The target is an ATP-binding protein from the Terrabacteria group, possibly just one domain of it, and the binder is a 75-residue minibinder.

Target sequence: MILSISISKIFHVSKLILVCGPAAIGKSTFSNNYKKANSNELVKVIAADEVRKDMYGGYDKFPPNYNMLYVYKEMIKRAEEYRNKSDDVTVIFDTTMLYDERRLYFIRHLKNFDYFELILLKLHDYSACLERNKLRPKEKWVPENIILDMISHYEDPSYECKAHFNEIKEIYVD

Starting design: MSLSRILSPEIAERVERAARERGVTPEALLRSLLSGRPPEEVDGSAATYLAHFMELRAFESADEHVARLLEERFA

Folding the sequences together gives this model.
């Protein structure tokens, strides 16, 4: 009786994963590896740069007076649509998530997910982001000054922020 | 008016005027404003730099950010 209730809960778990890191650290590689390792899960990746490209027709296209919140709201909308269609979906947000204000923004707008996971991608030497960026398709290349600025703003979560997550992982991708 | 793809006409005109006064292209001026570096030292487009700032400065529009930089640098 108690065991049957526990098993039922396990089979109906929706999950939201926030993958953190500067450009070119390997967020899309993490997402692909997650799909392969968890082939029994329904996994949906929502990448900010792909959402923006869908909205405006190119990685270098923007509306007049652009605001990143337009993209964030669309990402939330897509995550809600997946959650409404499935009790078992895993949604992975692939955006930089460099500091707590951005991480908490998404969590506070997606409270109908059952399980929240924070993945902090890390390097012992962040200059590897600059080298990996050179290997990307030209259309995804990010200017080095931008990558350096992202590295300088990349923060560990506070205790307050950590409290919103069921699981927090640091993964070194050297 | 190529900047009207990423800024409102009012803000784009302010950048264009500042660029004319300084003998540079509007794109070069905007790249310098956003990066804080001489435009010849900047790799990447003004649109790319603006996207970066909007990710770091969520809740602030492109117009608000650029208007503030113009006032700080050239007022």
């Amino acid at each position: 009786m108690i065991l049957s209730i526990s098993i039922s809960k396990i089979f109906h778990v929706s999950k939201l994963i926030l993958v953190c890191g500067p450009a070119a650290i390997g967020k899309s590689t993490f997402s692909n590896n997650y799909k392969k390792a968890n082939s029994n899960e329904l996994v949906k990746v929502i990448a900010a740069d792909e959402v923006r490209k869908d909205m405006y027709g190119g990685y270098d296209k923007f509306p007049p007076n652009y605001n990143m919140l337009y993209v964030y709201k669309e990402m939330i909308k897509r995550a809600e649509e997946y959650r409404n269609k499935s009790d078992d979906v895993t949604v992975i947000f692939d955006t930089t998530m460099l500091y707590d204000e951005r991480r908490l923004y998404f969590i506070r707008h997606l409270k109908n997910f059952d399980y929240f996971e924070l993945i902090l991608l890390k390097l012992h030497d962040y200059s590897a982001c600059l080298e990996r960026n050179k290997l990307r398709p030209k259309e995804k290349w990010v200017p080095e000054n931008i990558i350096l600025d992202m590295i300088s703003h990349y923060e560990d979560p506070s205790y307050e922020c950590k409290a919103h997550f069921n699981e927090i992982k640091e993964i070194y991708v050297d | 008016m190529s900047l009207s793809r990423i800024l409102s006409p009012e803000i784009a005109e302010r950048v264009e005027r500042a660029a004319r006064e300084r003998g540079v292209t509007p794109e070069a001026l905007l790249r310098s404003l956003l990066s804080g570096r001489p435009p010849e030292e900047v790799d990447g487009s003004a649109a790319t730099y603006l996207a970066h700032f909007m990710e770091l400065r969520a809740f602030e529009s492109a117009d608000e950010h650029v208007a503030r930089l113009l006032e700080e640098r050239f007022a």

The binder rests mainly on its third helix and the loop that follows. That helix stretches from the target's Phe62 and Tyr66 to its Pro143, Asn145 and Ile146, while the binder's fourth helix begins against target Asn65 and Tyr66. All structures and effects on binding described here come from a computational model's assessment of the interface, not from measurement. Each design puts substitutions into the best binder so far and is compared with it.

## Design 1: I6V/F53Y/S61I

Binder Ile6 lies against target Phe62 and shares a backbone hydrogen bond with Asn65. The binder's Ser61 also bonds to that asparagine, while its Phe53 has no consistent partner. What does changing all three do?

Prediction: The modelled interaction gets much weaker, and no reliable binding arrangement emerges. Isoleucine lacks serine's hydrogen-bonding hydroxyl, which may contribute.

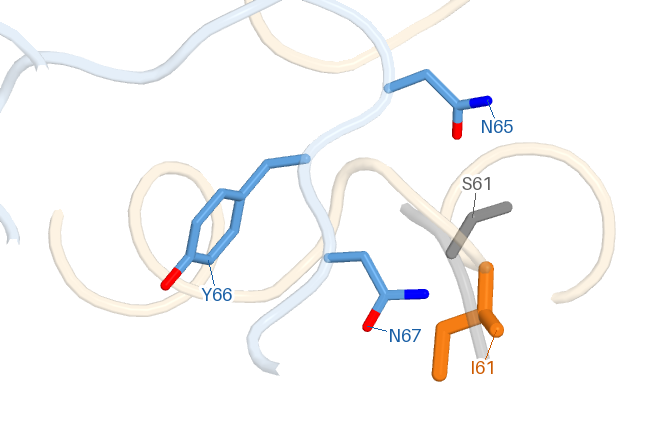
S61I in the earlier design's pose near target Asn65, Tyr66 and Asn67, with the old side chain gray, the new one orange and target residues blue. Dashes in these pictures mark polar contacts in a single prediction; the text counts only contacts that most of the models share.

## Design 2: F59P/S61I

Binder Phe59 nestles against target Leu69, Glu101 and Tyr105, and binder Ser61 bonds to target Asn65. How do proline and isoleucine fare here?

Prediction: The pair is predicted to destabilize the complex severely, leaving the binder's position uncertain. Proline removes a broad aromatic surface and restricts the backbone, though S61I could also be responsible.

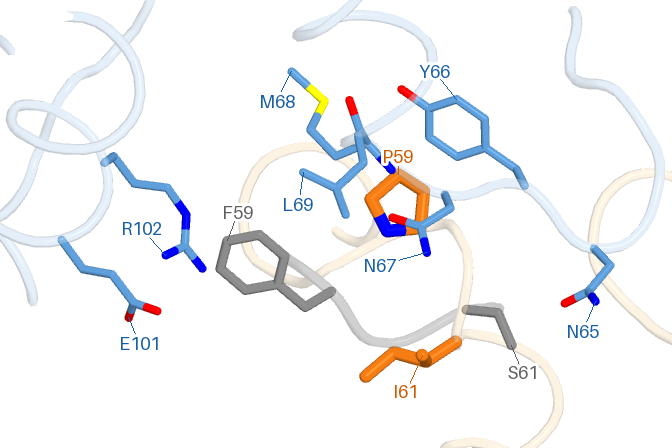
F59P/S61I in the earlier pose, near target Asn65, Leu69 and Arg102.

## Design 3: Y49A/F59M

Binder Tyr49 covers target Pro143, Asn145 and Ile146 and hydrogen-bonds to the asparagine. What happens when both it and the Phe59 ring, beside target Leu69 and Tyr105, are replaced?

Prediction: This design is expected to bind far more weakly, with no dependable placement. Alanine and flexible methionine probably cannot stand in for two well-seated rings.

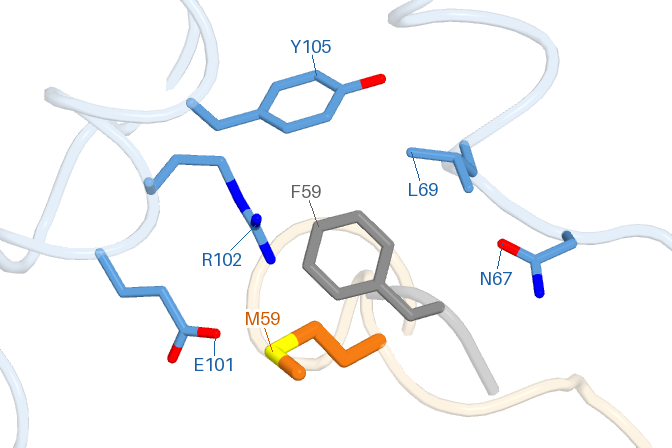
F59M beside target Leu69, Glu101 and Tyr105.

## Design 4: R37K/E55L

Binder Arg37 only grazes target Asn145. Binder Glu55 touches target Met68 and Thr96 and hydrogen-bonds to the threonine. What follows from lysine and leucine here?

Prediction: The modelled interaction weakens sharply, and the model cannot settle on a complex. R37K keeps its charge, so the likelier cause is a nonpolar leucine facing a polar partner.

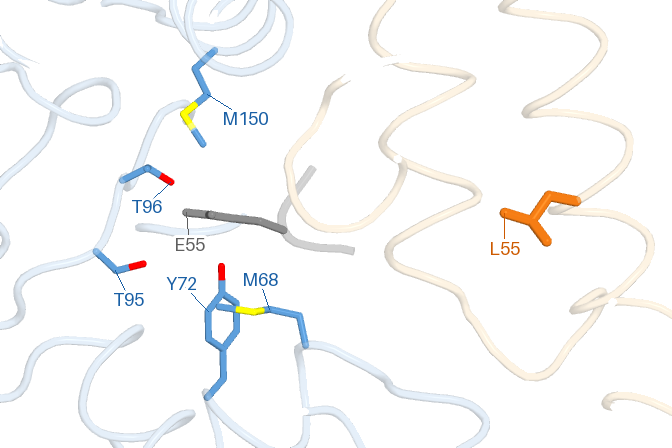
E55L in the earlier pose, near target Met68, Thr95 and Thr96.

## Design 5: T48M/E55N/A58E

The binder's Thr48, Glu55 and Ala58 touch target Pro143, Met68/Thr96 and Arg102, respectively. How does the interface respond to two longer side chains and one shorter?

Prediction: The design is predicted to bind more weakly. Binder Met48 adds contact with target Trp141, and binder Arg37 bonds to target Asn145. Binder Asn55 bonds to target Tyr72 and, through its backbone, Arg102, but loses Thr96. Binder Glu58 hardly meets that arginine despite their opposite charges. The losses seem to outweigh the gains.

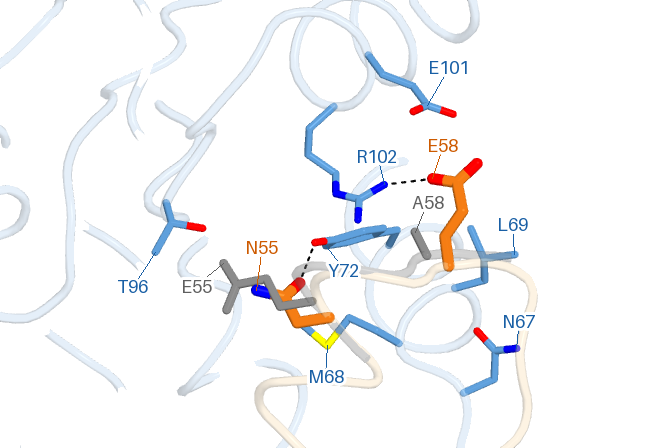
E55N/A58E among target Met68, Tyr72, Thr96 and Arg102.

## Design 6: I6V/E55K/A58S

Binder Ile6 rests on target Phe62, binder Glu55 bonds to target Thr96, and binder Ala58 leans on target Arg102. What comes of a trim, a charge reversal and an added hydroxyl?

Prediction: Together they are predicted to destabilize the complex. Binder Val6 loses target Phe62, Lys55 keeps only target Met68, and Ser58 just brushes target Arg102. Binder Arg57 gains contact with target Tyr99 and a salt bridge to Glu155, apparently too little to compensate.

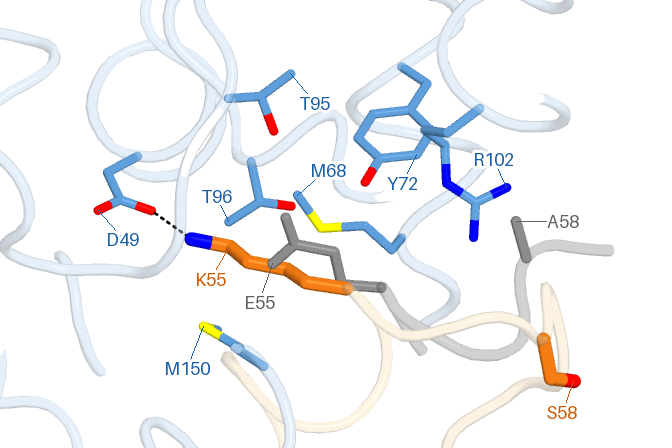
E55K/A58S among target Met68, Thr96 and Arg102.

## Design 7: D43L/F59W

Binder Asp43 touches target Trp141, and binder Phe59 meets target Leu69, Glu101 and Tyr105. What is the effect of a nonpolar side chain and a larger ring?

Prediction: The modelled interaction gets weaker. Binder Leu43 has no lasting partner, although Trp59 adds target Tyr72 and Arg102 and a hydrogen bond to Glu101. A longer list of contacts need not mean a better fit.

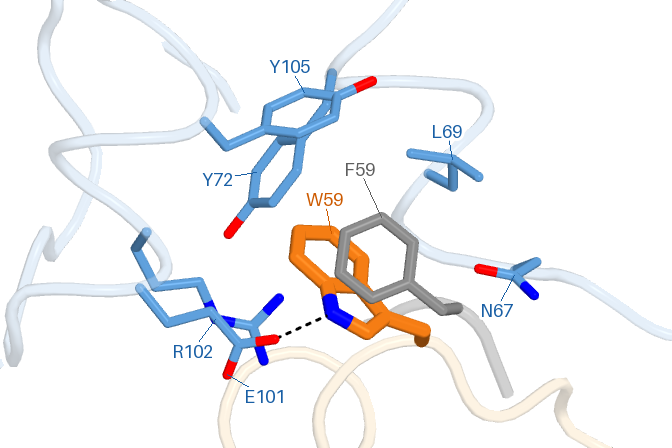
F59W among target Leu69, Tyr72, Glu101, Arg102 and Tyr105.

## Design 8: L7I/G44S/A62V

Binder Leu7 skims target Pro64 and Asn65, and binder Gly44 skims target Pro143. Binder Ala62 touches target Asn65 and Tyr66, with a backbone bond to the tyrosine. How do these modest changes add up?

Prediction: Weaker binding is expected. Binder Ile7 and Ser44 stay marginal, while Val62 keeps target Tyr66 but loses Asn65. These small shifts do not identify the cause.

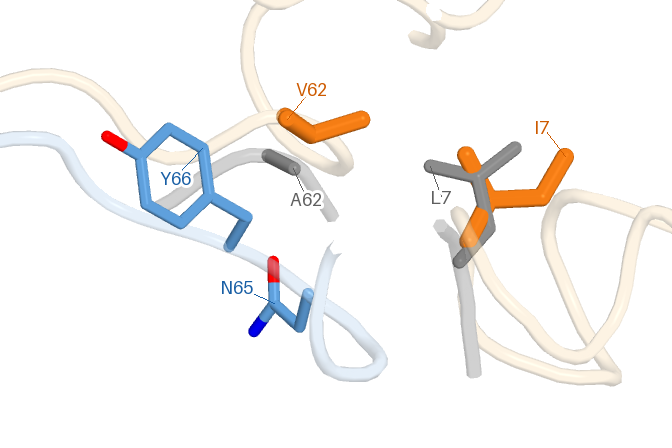
A62V and L7I near target Asn65 and Tyr66.

## Design 9: R57W/D63Y

Binder Arg57 lightly touches target Tyr99 and Arg102. Binder Asp63 sits against target Asn65 and bonds to it through the backbone. What if both become aromatic?

Prediction: The complex is predicted to be greatly destabilized, with no trustworthy arrangement. Bulky rings may suit these polar surroundings poorly, but their effects cannot be separated.

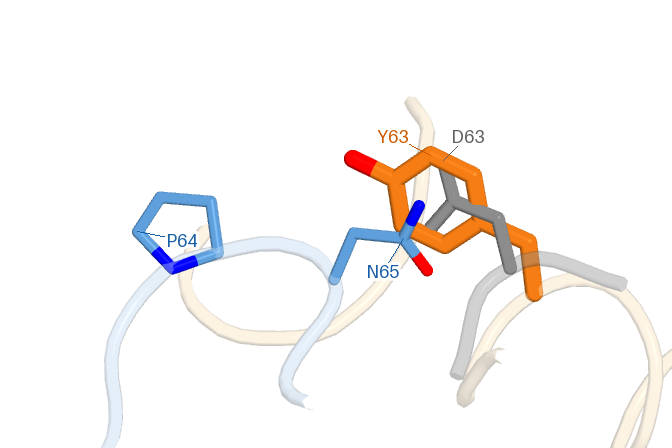
D63Y near target Pro64 and Asn65.

## Design 10: V15F/M54D/L56F

Binder Val15 makes no regular target contact, and binder Met54 lies on target Tyr66. Binder Leu56 touches target Asp149 and His153, its backbone bonding to Arg102. How do two rings and an acid fare?

Prediction: The modelled interaction becomes far weaker, and the binder finds no clear seat. Aspartate is probably a poor replacement for methionine against an aromatic ring, and either phenylalanine could cause crowding.

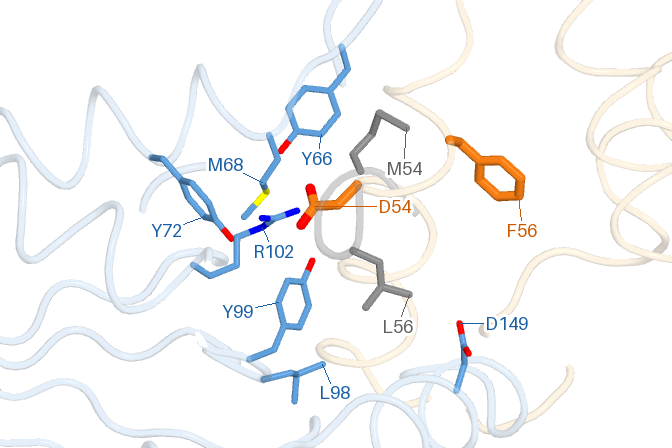
L56F/M54D in the earlier pose, near target Tyr66, Arg102 and Asp149.

## Design 11: E55N/E60N

Binder Glu55 bonds to target Thr96, whereas binder Glu60 scarcely reaches target Asn67. What happens with asparagine at both?

Prediction: The design is expected to bind much more weakly, and its placement is unreliable. Every design replacing Glu55 has fallen behind, suggesting that its reach and carboxylate matter, though it is never changed alone.

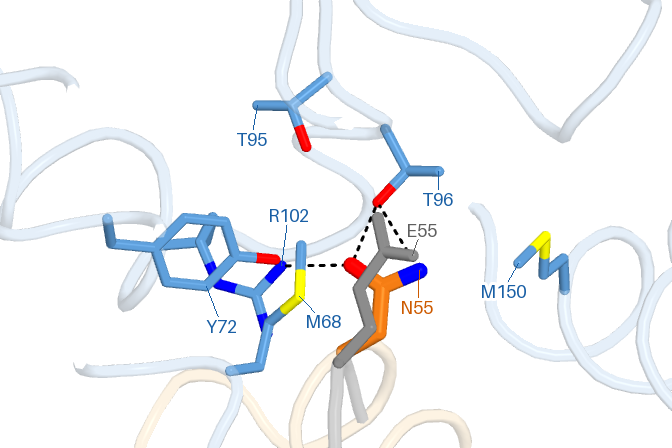
E55N near target Met68, Thr95 and Thr96.

## Design 12: I6F/F59W

Binder Ile6 contacts target Phe62, and binder Phe59 contacts target Leu69, Glu101 and Tyr105. What does enlarging both do?

Prediction: The modelled interaction weakens. Binder Phe6 keeps its backbone bond to target Asn65 but loses Phe62, and Trp59 makes the same broad contacts as in design 7. Binder Arg5 is no longer close to the like-charged target Lys61, yet this does not rescue the design. Size alone seems insufficient at these positions.

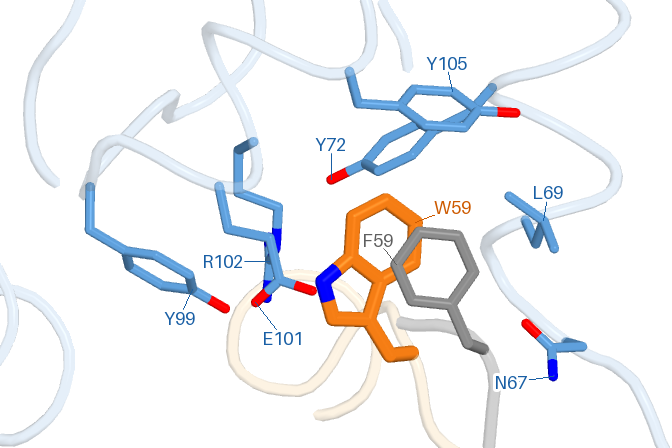
F59W among target Leu69, Tyr72, Arg102 and Tyr105.

## Design 13: R5D/S8N

Binder Arg5 sits near target Lys61, and both are positive. Binder Ser8 only brushes target Pro64 and Asn65. What follows from an acid and an amide here?

Prediction: The substitutions are predicted to stabilize the complex, and both are carried forward in the new best design so far. Binder Asp5 lightly touches target Phe62, Pro63 and Pro64, and binder Asn8 bonds to target Asn65. Binder Leu50 now meets target Phe62, and the backbone of binder Glu60 bonds to target Asn67. The binder's Ile6 and Ser61 lose their bonds to target Asn65, while its Asp63 now bonds to that residue's backbone. Relief of charge repulsion may help, as may the rearranged hydrogen bonds.

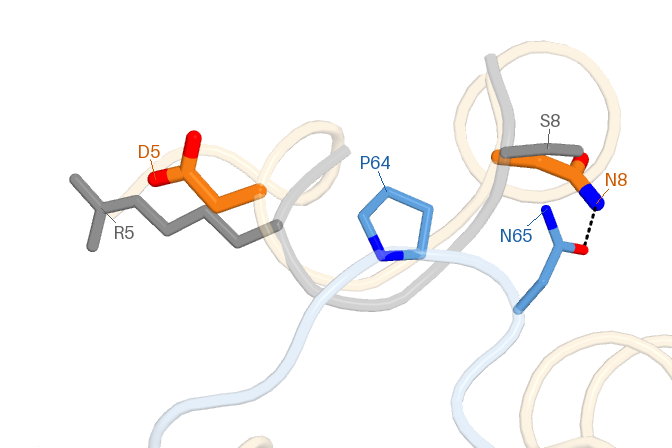
R5D/S8N near target Pro64 and Asn65.

## Design 14: L7F/L50I/A62V

In design 13, binder Leu7 grazes target Pro64, binder Leu50 lies on target Phe62, and binder Ala62 shares a backbone bond with target Tyr66. How do three nonpolar exchanges play out?

Prediction: This design is predicted to bind far more tightly and becomes the best so far, with all three carried forward. Binder Phe7 has no persistent target partner, Ile50 keeps target Phe62, and Val62 adds packing against target Tyr66. Binder His52 now meets target Met150, and binder Arg37 meets target Asn145. The backbone bond to target Arg102 shifts from binder Leu56 to Arg57, while binder Asn8 and Phe53 lose their links to target Asn65 and Ile146, respectively.

Branched side chains may fit the two aromatic rings more snugly. However, A62V also appears in design 8, which falls behind, so the credit belongs to the combination.

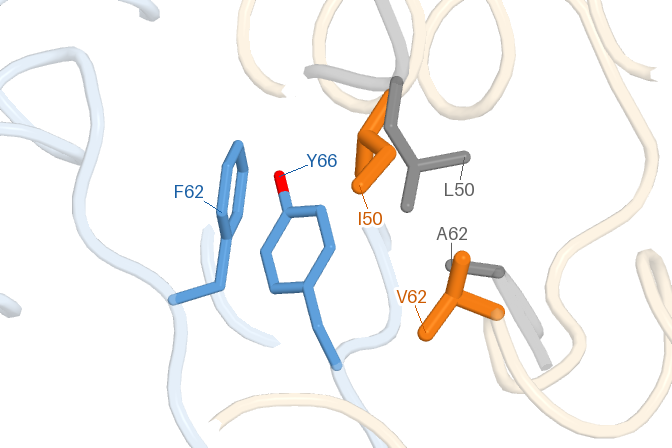
L50I/A62V beside target Phe62 and Tyr66.

## Design 15: I50W/H52F/R57E

In design 14, binder Ile50 touches target Phe62, and binder His52 touches target Val142, Ile146 and Met150. Binder Arg57 forms a salt bridge with target Asp149 and a backbone bond to Arg102. What do added bulk and a reversed charge bring?

Prediction: The modelled interaction gets drastically weaker, with no convincing complex. Glutamate would be expected to repel target Asp149, and the new rings may not fit.

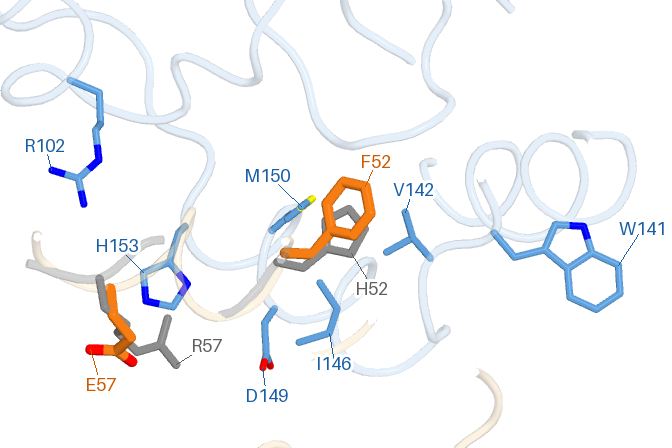
H52F/R57E near target Val142, Ile146, Asp149 and Met150.

## Design 16: I50G/S61I

Binder Ile50 and Ser61 rest against target Phe62 and Asn65, respectively. What if one loses its side chain and the other grows?

Prediction: The pair is predicted to destabilize the complex greatly, leaving its arrangement unresolved. Glycine gives up nonpolar contact and tends to loosen helices. S61I is also suspect, since every design containing it does badly.

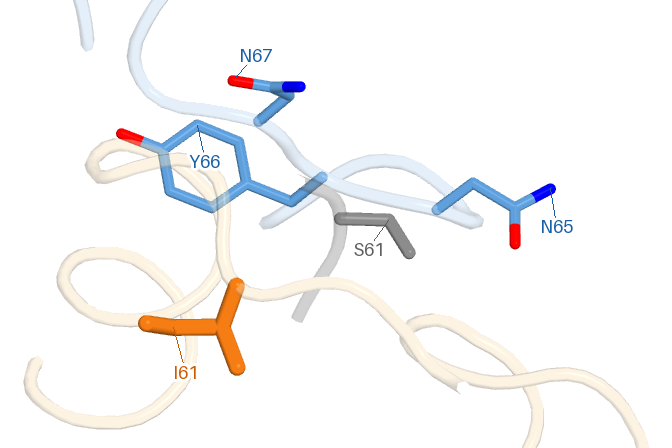
S61I in the earlier pose, near target Asn65, Tyr66 and Asn67.

## Design 17: F59L/E60F

Binder Phe59 is now surrounded by target Met68, Leu69, Tyr72, Arg102 and Tyr105, while binder Glu60 just skims target Tyr66 and Asn67. What does moving the ring along by one position do?

Prediction: Much weaker binding is expected, and the model cannot place the binder with any certainty. Leucine probably underfills the pocket, and a ring next door seems unable to compensate.

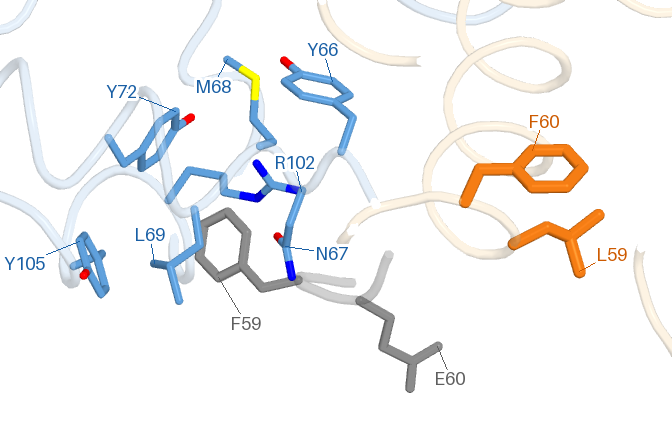
F59L/E60F in the earlier pose, near target Tyr66, Leu69, Tyr72 and Tyr105.

## Design 18: T48L/A51F/F59E

Binder Thr48 touches target Pro143, binder Ala51 touches target Phe62, and binder Phe59 occupies the pocket beside target Leu69 and Tyr105. How do two larger side chains and an acid fare?

Prediction: The modelled interaction is far weaker, with no credible binding geometry. Glutamate would put charge in a largely nonpolar pocket despite the nearby target Arg102, and phenylalanine may not fit where alanine sits.

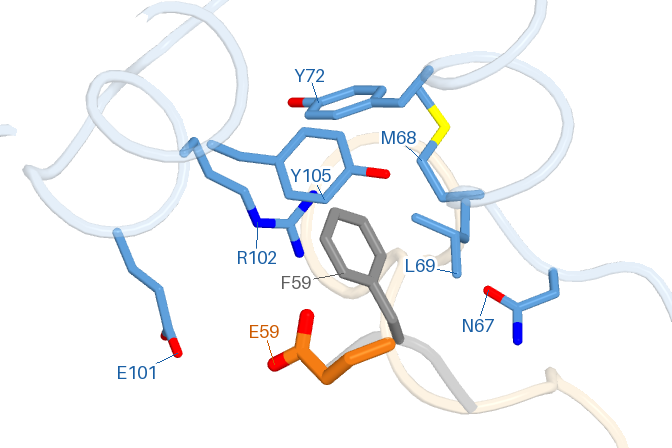
F59E in the earlier pose, among target Leu69, Tyr72, Arg102 and Tyr105.

## What this target wants

The best design overall is design 14, carrying R5D/L7F/S8N/L50I/A62V. It is predicted to bind far more tightly than the starting design, and the model is confident about its interface.

Final design: MSLSDIFNPEIAERVERAARERGVTPEALLRSLLSGRPPEEVDGSAATYIAHFMELRAFESVDEHVARLLEERFA

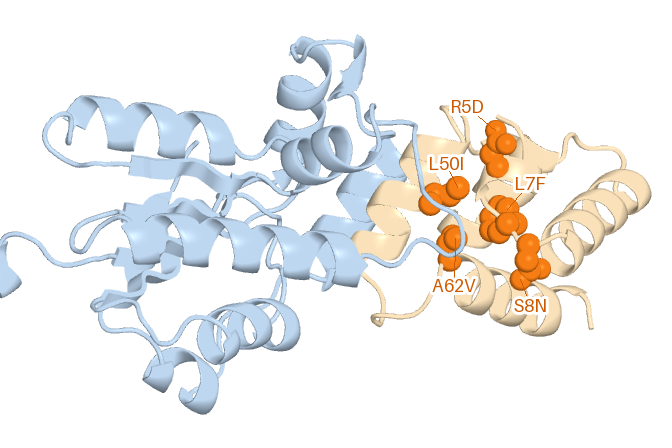
The whole final complex, with the target pale blue, the binder pale orange and side chains that differ from the start as orange spheres.

Because substitutions always come in groups, preferences at single positions are inferences. The predictions favor nonpolar cover for the target's exposed rings: binder Ile6, Ile50 and the small Ala51 on target Phe62, and binder Met54 and Val62 on target Tyr66. They also favor phenylalanine at binder position 59, in the pocket lined by target Met68, Leu69, Tyr72, Arg102 and Tyr105. Along the third helix, binder Thr48 and Tyr49 cover target Pro143, with the tyrosine also bonding to Asn145, while binder His52 and Leu56 meet target Met150.

The favored polar partners are binder Glu55, hydrogen-bonded to target Thr95 and Thr96, binder Arg57, paired with target Asp149, and a small serine at binder position 61 beside target Asn65. The predictions argue against replacing binder Glu55 or Phe59, putting isoleucine at 61, adding bulk at already snug contacts, and placing like charges near target Asp149 or, more tentatively, Lys61.